# Side chains at work: a minibinder for limonene-1,2-epoxide hydrolase

Our target was limonene-1,2-epoxide hydrolase from Sphingomonadales: MTPIETIEAFIAAWGEYDLEKIYSFMADDIEWTDIPLSTVRGIDQVRAKIAMFPGVEACGFETHHIAANGNVVLTERTDWFEMKGKRRTIRVMGTFELDEEGKIAKWRDYLDSAEFQREFGDLAGG

Our starting point was this 63-residue minibinder: SKKEAIEQAKFRFMVLFMNVYIEAKVKVTKKGQSEKVFKRIFRKELKKMRKEHKADLEYIENQ

Computed backbone of the complex, before any changes:
């Protein structure tokens, strides 16, 4: 698969919320960063980050634009999650760096911290 | 401003919440401990974080 096809398939796995398929796209020592929030490294920390958002009823990464420069894929997205009976959205500019095996080695999402706090901040209370 | 300081404190709390959650979950999972053990550990940390957060907000309000 091309880098773009790989990321499109990764995004589709999120739309199915198929966690084992999602993990299958990730390098063993993946670095996943939400700027300015957090960085997690490796599948154990990825699982913990996902578990922090319990009760995802549905989600999807609505991709508006996608482009590649070699093994780096750039996306403009609106990600949405249905949690606790409410659809929550966050607009992101994301980068994905693929390794020589075609796995995602680095994933950085650039987002607005105020938007994230408004959409997801109530989850920290519970 | 006071409003900006309050928003910054809320953001720092959210970041701390996320990092503490992830650390506790990974630790419990690596030890093969139950979800009940995780909840007990995390609730203890969360109580501490909320107390400090409340103190931070009160300090800002009194400036």
């Amino acid at each position: 698969m091309t880098p773009i096809e790989t990321i499109e398939a990764f995004i589709a796995a999120w739309g199915e919320y198929d966690l084992e398929k999602i993990y299958s796209f990730m390098a063993d020592d993946i670095e996943w960063t939400d700027i300015p929030l957090s960085t997690v490294r490796g599948i154990d920390q990825v699982r913990a980050k996902i578990a922090m958002f319990p009760g995802v009823e549905a989600c999807g990464f609505e991709t508006h634009h996608i482009a590649a420069n070699g093994n780096v894929v750039l996306t403009e997205r609106t990600d949405w999650f249905e949690m606790k009976g409410k659809r929550r959205t966050i607009r992101v500019m994301g980068t994905f760096e693929l390794d020589e095996e075609g796995k995602i080695a680095k994933w950085r999402d650039y987002l607005d911290s105020a938007e994230f706090q408004r959409e997801f901040g109530d989850l920290a209370g519970g | 401003s006071k409003k900006e300081a309050i928003e910054q404190a809320k953001f720092r709390f959210m970041v701390l919440f996320m990092n503490v959650y992830i650390e506790a979950k990974v630790k419990v999972t690596k030890k093969g401990q139950s979800e009940k053990v995780f909840k007990r550990i995390f609730r203890k940390e969360l109580k501490k974080m909320r107390k400090e957060h409340k103190a931070d907000l009160e300090y800002i309000e009194n400036q």

Let's begin with the site. On the target, it took in a loop running through P36, L37, S38 and V40, a helical stretch from D44 to M52 with F53 just beyond, and a mostly helical stretch from S113 to G125. Much of this surface was nonpolar.

The binder laid its first helix across it. Binder residues F11, V15 and M18 gathered around target L37, while binder M14 and F17 faced the stretch from target F116 to A124. Farther along, binder Y21, I22, K25 and V26 met the target helix carrying A48.

Every structure and outcome here was predicted computationally, and none has been tested by experiment. I'll compare each design with the best one before it, which I'll call the reference.

## R50V

For R50V, predicted binding to the target was lower. R50, on the binder's second helix, had only grazed target A124 and G125. With valine, the binder could not be placed reliably, so we had no new contacts to explain the loss. The starting design remained the reference.

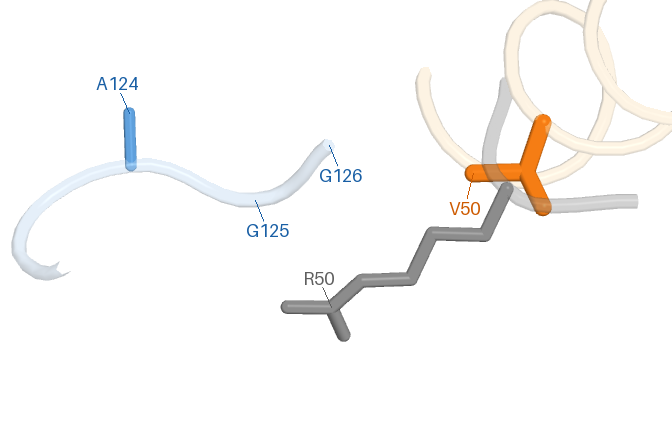
R50V beside target A124, G125 and G126, with the old side chain in gray, the new one in orange and target residues in blue. Only one of the repeated predictions is pictured each time, with dashes for its possible hydrogen bonds; only those that persist from model to model count as bonds in the text.

## K25M

When K25M was modeled, the complex with the target was destabilized. Binder K25 had rested against target A48, and the methionine design gave no trustworthy arrangement. Methionine keeps a long, flexible chain but drops the charge, so the charged tip may have mattered.

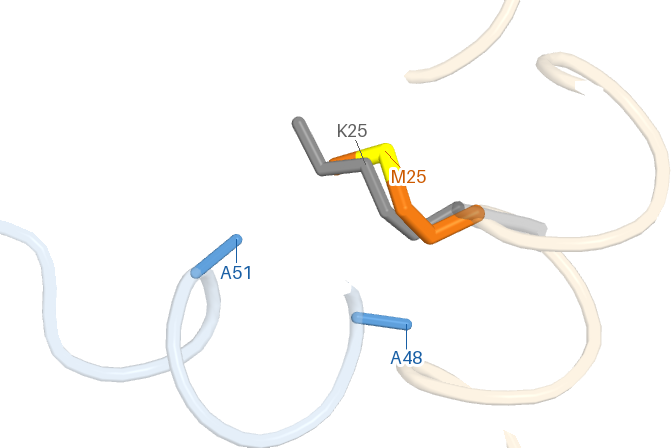
K25M with target A48 and A51.

## R50M

Predicted affinity for the target fell after R50M. As with valine, arginine's glancing contact with target A124 and G125 gave way to an uncertain complex. A longer nonpolar side chain was no substitute either, which suggested a role for arginine's charge or hydrogen bonding.

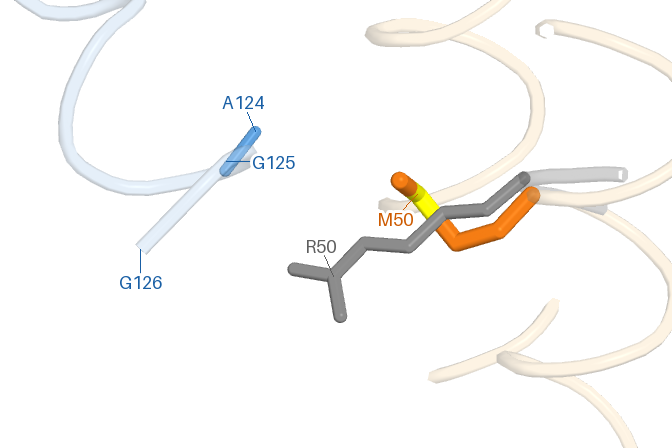
R50M near target A124, G125 and G126.

## V15K

The computed verdict on V15K was improved binding. Lysine leaned on target L37 as valine had, and farther down the first helix, binder I22 picked up target Q45. Lysine's carbon chain can cover a nonpolar neighbor while its charge stays in water, which may have suited this spot. V15K became the reference.

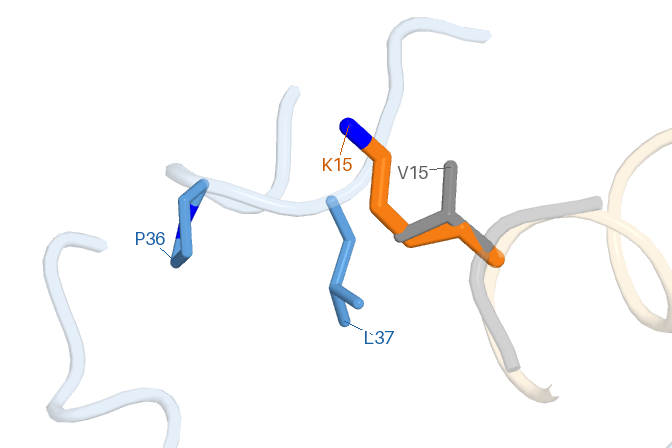
V15K alongside target P36 and L37.

## S1N

For S1N, predicted binding held about steady. This residue sat at the binder's amino terminus, where neither serine nor asparagine made lasting contact with the target. The substitution was not kept.

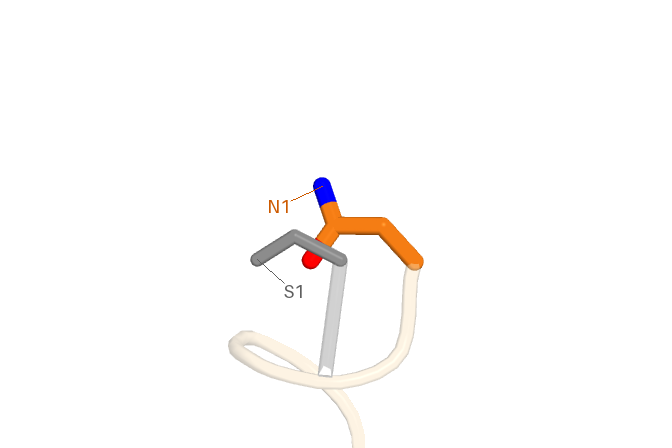
S1N, with no target residue near enough to be drawn.

## Y21L

When Y21L was modeled, the complex was severely destabilized. Binder Y21 had been doing double duty, nestling against target A51 and M52 and hydrogen bonding to the A51 backbone. Leucine lacks both the ring and the hydroxyl, a plausible cause, though its complex was too uncertain to inspect.

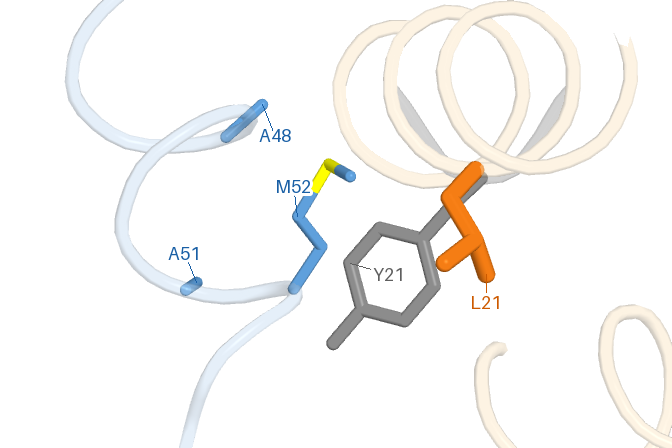
Y21L with target A48, A51 and M52.

## M14L

Predicted affinity improved after M14L. Leucine kept methionine's contacts with target F116 and Q117 and added G121. Notice what happened along the same binder helix: M18 reached target F116, K15 hydrogen bonded to the backbone of target L37, and N19 hydrogen bonded to target S38. The branched, less flexible leucine may have seated the whole helix better. The reference was now M14L/V15K.

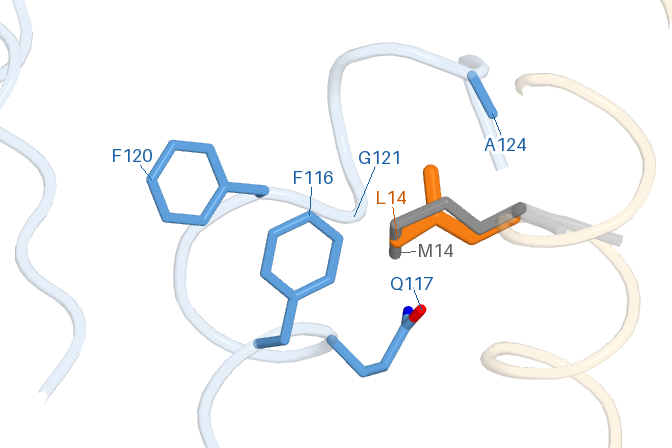
M14L among target F116, Q117, F120, G121 and A124.

## K30H

The computed verdict on K30H was essentially unchanged binding. Lysine, late in the binder's first helix, had merely brushed target D44, and histidine found no consistent partner. Apparently little had depended on that contact, and the reference kept K30.

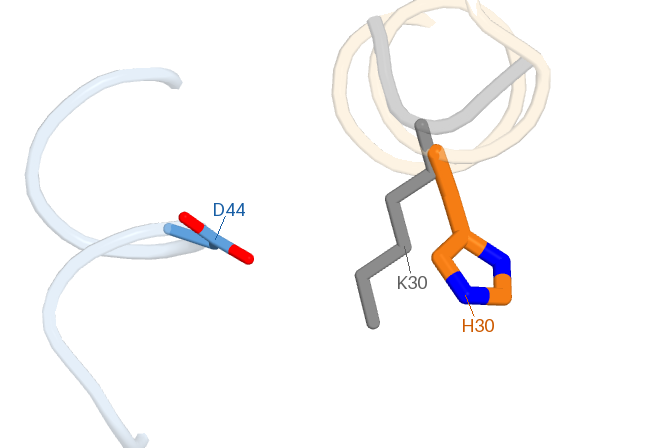
K30H near target D44.

## K10T

For K10T, predicted binding was lower. Threonine still touched target Q117, as lysine had, but binder K15 and N19 lost their hydrogen bonds to the target's L37 backbone and S38. A new one from binder R50 to the backbone of target G125 evidently did not compensate. Threonine is a poorer helix former and may have shifted how the first helix lay.

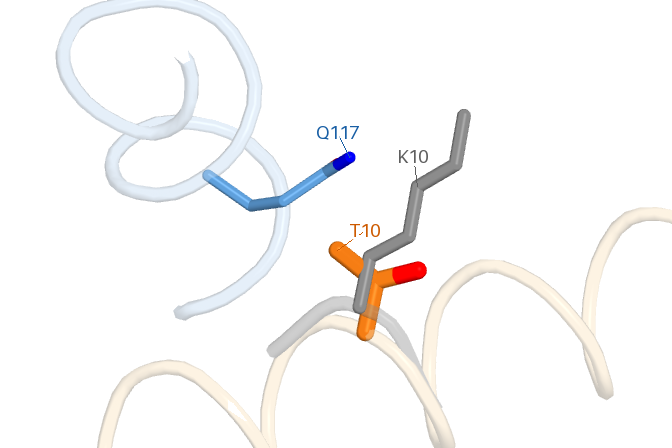
K10T beside target Q117.

## F11R

When F11R was modeled, the complex was greatly destabilized. The binder's phenylalanine had covered target P36, L37 and S113, whereas arginine held only S113, albeit with a hydrogen bond. Binder L14 also lost target G121, binder M18 lost target F116, and binder K15 lost its bond to the target's L37 backbone. A polar contact seemed a poor trade for a ring covering nonpolar surface.

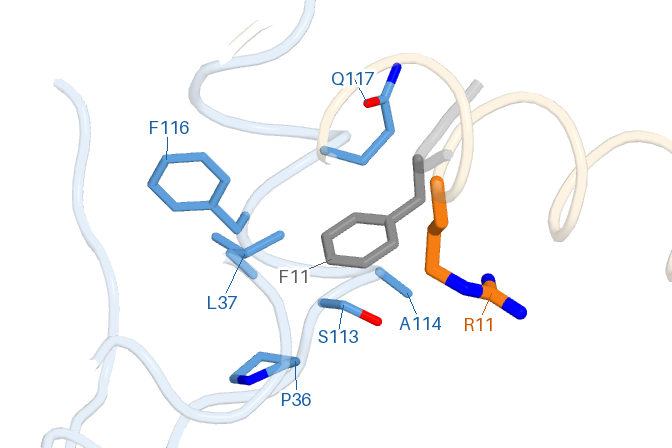
F11R with target P36, L37, S113, A114, F116 and Q117.

## N19D

Predicted affinity rose after N19D. At this first-helix position, both asparagine and aspartate hydrogen bonded to target S38, but binder K15 now switched its hydrogen bond from the target's L37 backbone to S38 as well. A charged acceptor may have held the serine more firmly, and perhaps helped orient the lysine one helical turn away. M14L/V15K/N19D became the reference.

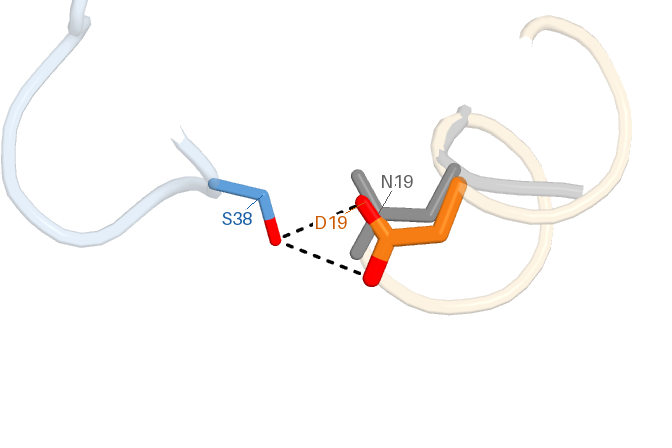
N19D beside target S38.

## M18W

The computed verdict on M18W was sharply reduced binding. In the middle of the interface, tryptophan kept methionine's contacts with target L37, M52 and F116, and even added F53. But binder F17 came off target L123, and binder R50 lost the hydrogen bond it made in the reference to the backbone of target A124. The bulky ring may have wedged that end of the interface apart.

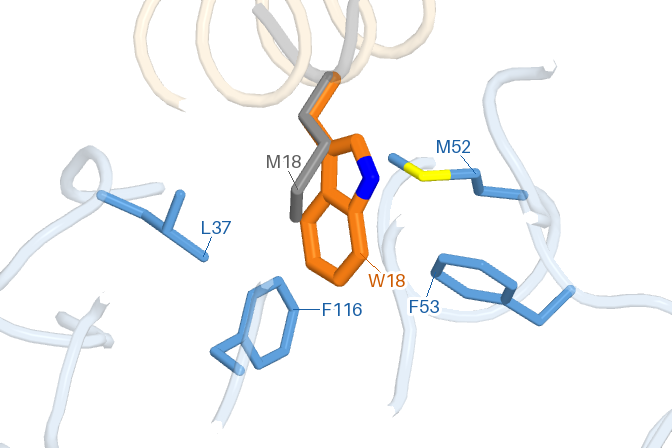
M18W among target L37, M52, F53 and F116.

## R50D

For R50D, predicted binding was lower. Arginine had reached from the binder's second helix to the backbone of target A124, while aspartate made no sustained contact. Like valine and methionine, aspartate offers no side-chain donor to a backbone carbonyl, so a long, positively charged donor may have been what all three lacked.

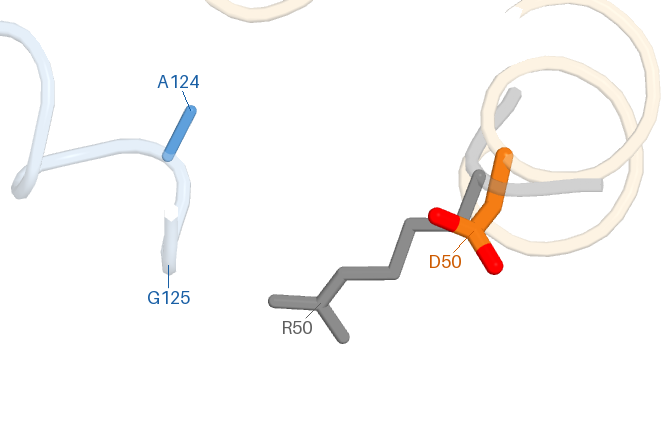
R50D near target A124 and G125.

## M18F

When M18F was modeled, the complex was destabilized. Phenylalanine retained target L37, M52 and F116 and added F53, with nothing lost elsewhere, so the contacts alone did not explain it. Given the larger penalty for tryptophan, I'd infer that this space suited a slim, flexible chain better than a rigid ring.

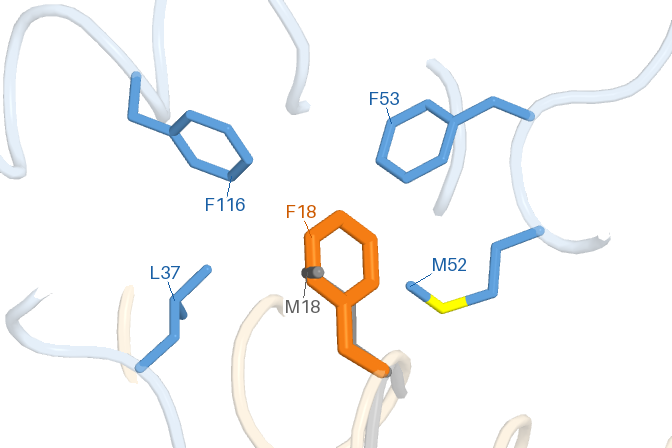
M18F with target L37, M52, F53 and F116.

## L14K

Predicted affinity dropped steeply after L14K. Lysine kept target F116 but left Q117 and G121, hydrogen bonding instead to the backbone of target L123 and A124. Binder F13 and F17 moved onto target G125, giving up A124 and L123 respectively, and binder K15 lost its bond to target S38. Accommodating a charge in a largely nonpolar spot probably disturbed the fit.

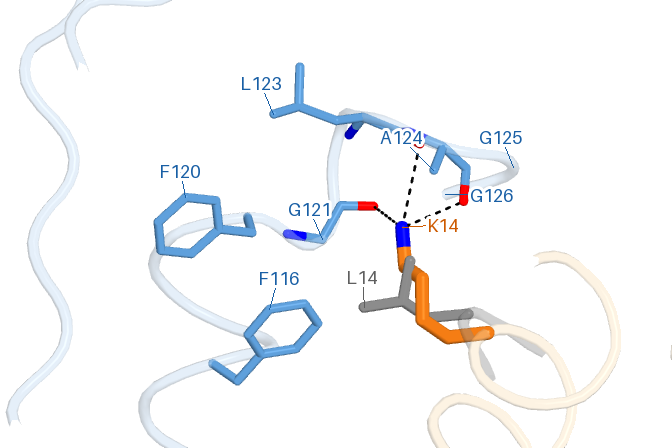
L14K amid target F116, F120, G121, L123, A124, G125 and G126.

## Y21M

The computed verdict on Y21M was much weaker binding. Methionine still lay against target M52, but tyrosine's packing and backbone hydrogen bond at target A51 were gone. A new contact between binder F13 and target G126 did not make up for them. Together with Y21L, this suggested that being nonpolar was not enough, though neither design separated the ring's contribution from the hydroxyl's.

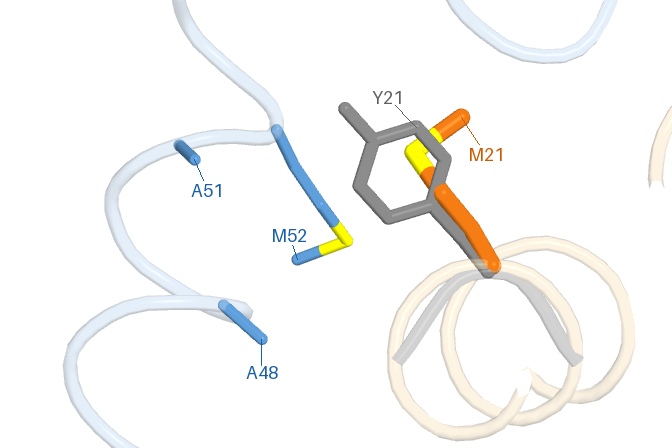
Y21M alongside target A48, A51 and M52.

## L14V

For L14V, predicted binding was far lower. Where leucine had sat snugly on target F116, Q117 and G121, valine only skimmed those residues and A124. Binder F17 lost target L123, and binder R50 lost its bond to the target's A124 backbone. Valine was probably too short to fill the space.

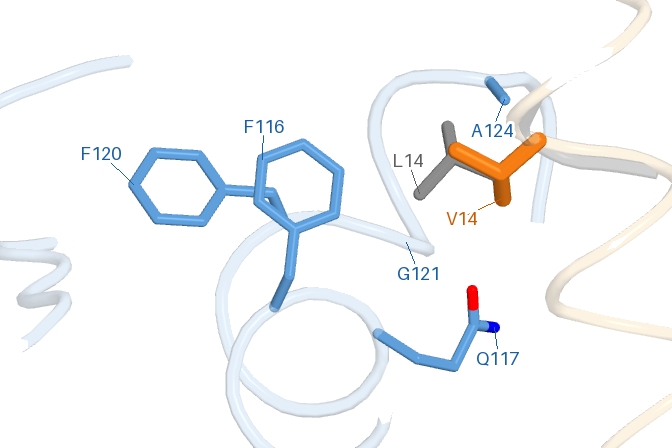
L14V with target F116, Q117, F120, G121 and A124.

## M14L/V15K/N19D and what the target wanted

The best design overall was M14L/V15K/N19D, which ranked far above the start and had a confidently predicted interface.

Here is its sequence: SKKEAIEQAKFRFLKLFMDVYIEAKVKVTKKGQSEKVFKRIFRKELKKMRKEHKADLEYIENQ

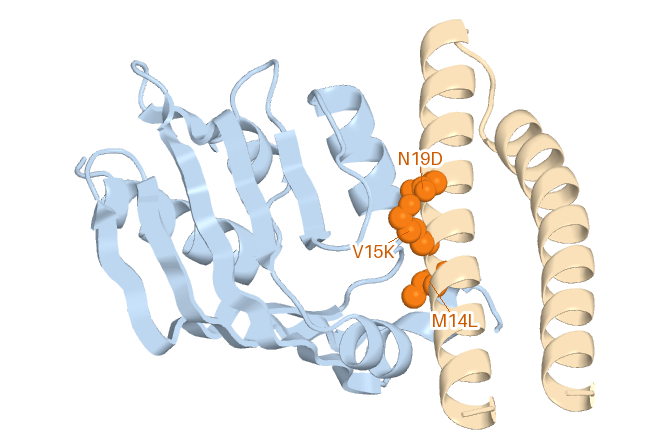
The whole final complex, with the target in pale blue, the binder in pale orange and the M14L/V15K/N19D side chains as orange spheres.

So what should you take away? The predictions favored a well-fitted nonpolar face on the binder's first helix. That meant phenylalanine at 11 over target P36 and L37, leucine at 14 against target F116, Q117 and G121, and flexible methionine at 18 between target L37, M52 and F116. Tyrosine at binder position 21 combined packing with a hydrogen bond to the target's A51 backbone. Binder F13, F17, I22 and V26 extended this face, but were never varied.

Around it, the predictions favored charged binder residues: K15 and D19 hydrogen bonding to target S38, K10 and K25 lying against target Q117 and A48, and R50 reaching the backbone of target A124.

On the binder, they disfavored a positive charge at 11 or 14, a shorter side chain at 14, aromatic bulk at 18, aliphatic replacements at 21, and giving up the long basic side chains at 10, 25 and 50. Above all, they favored side chains that preserved the fit of their neighbors, since an extra local contact was often not enough to improve predicted binding.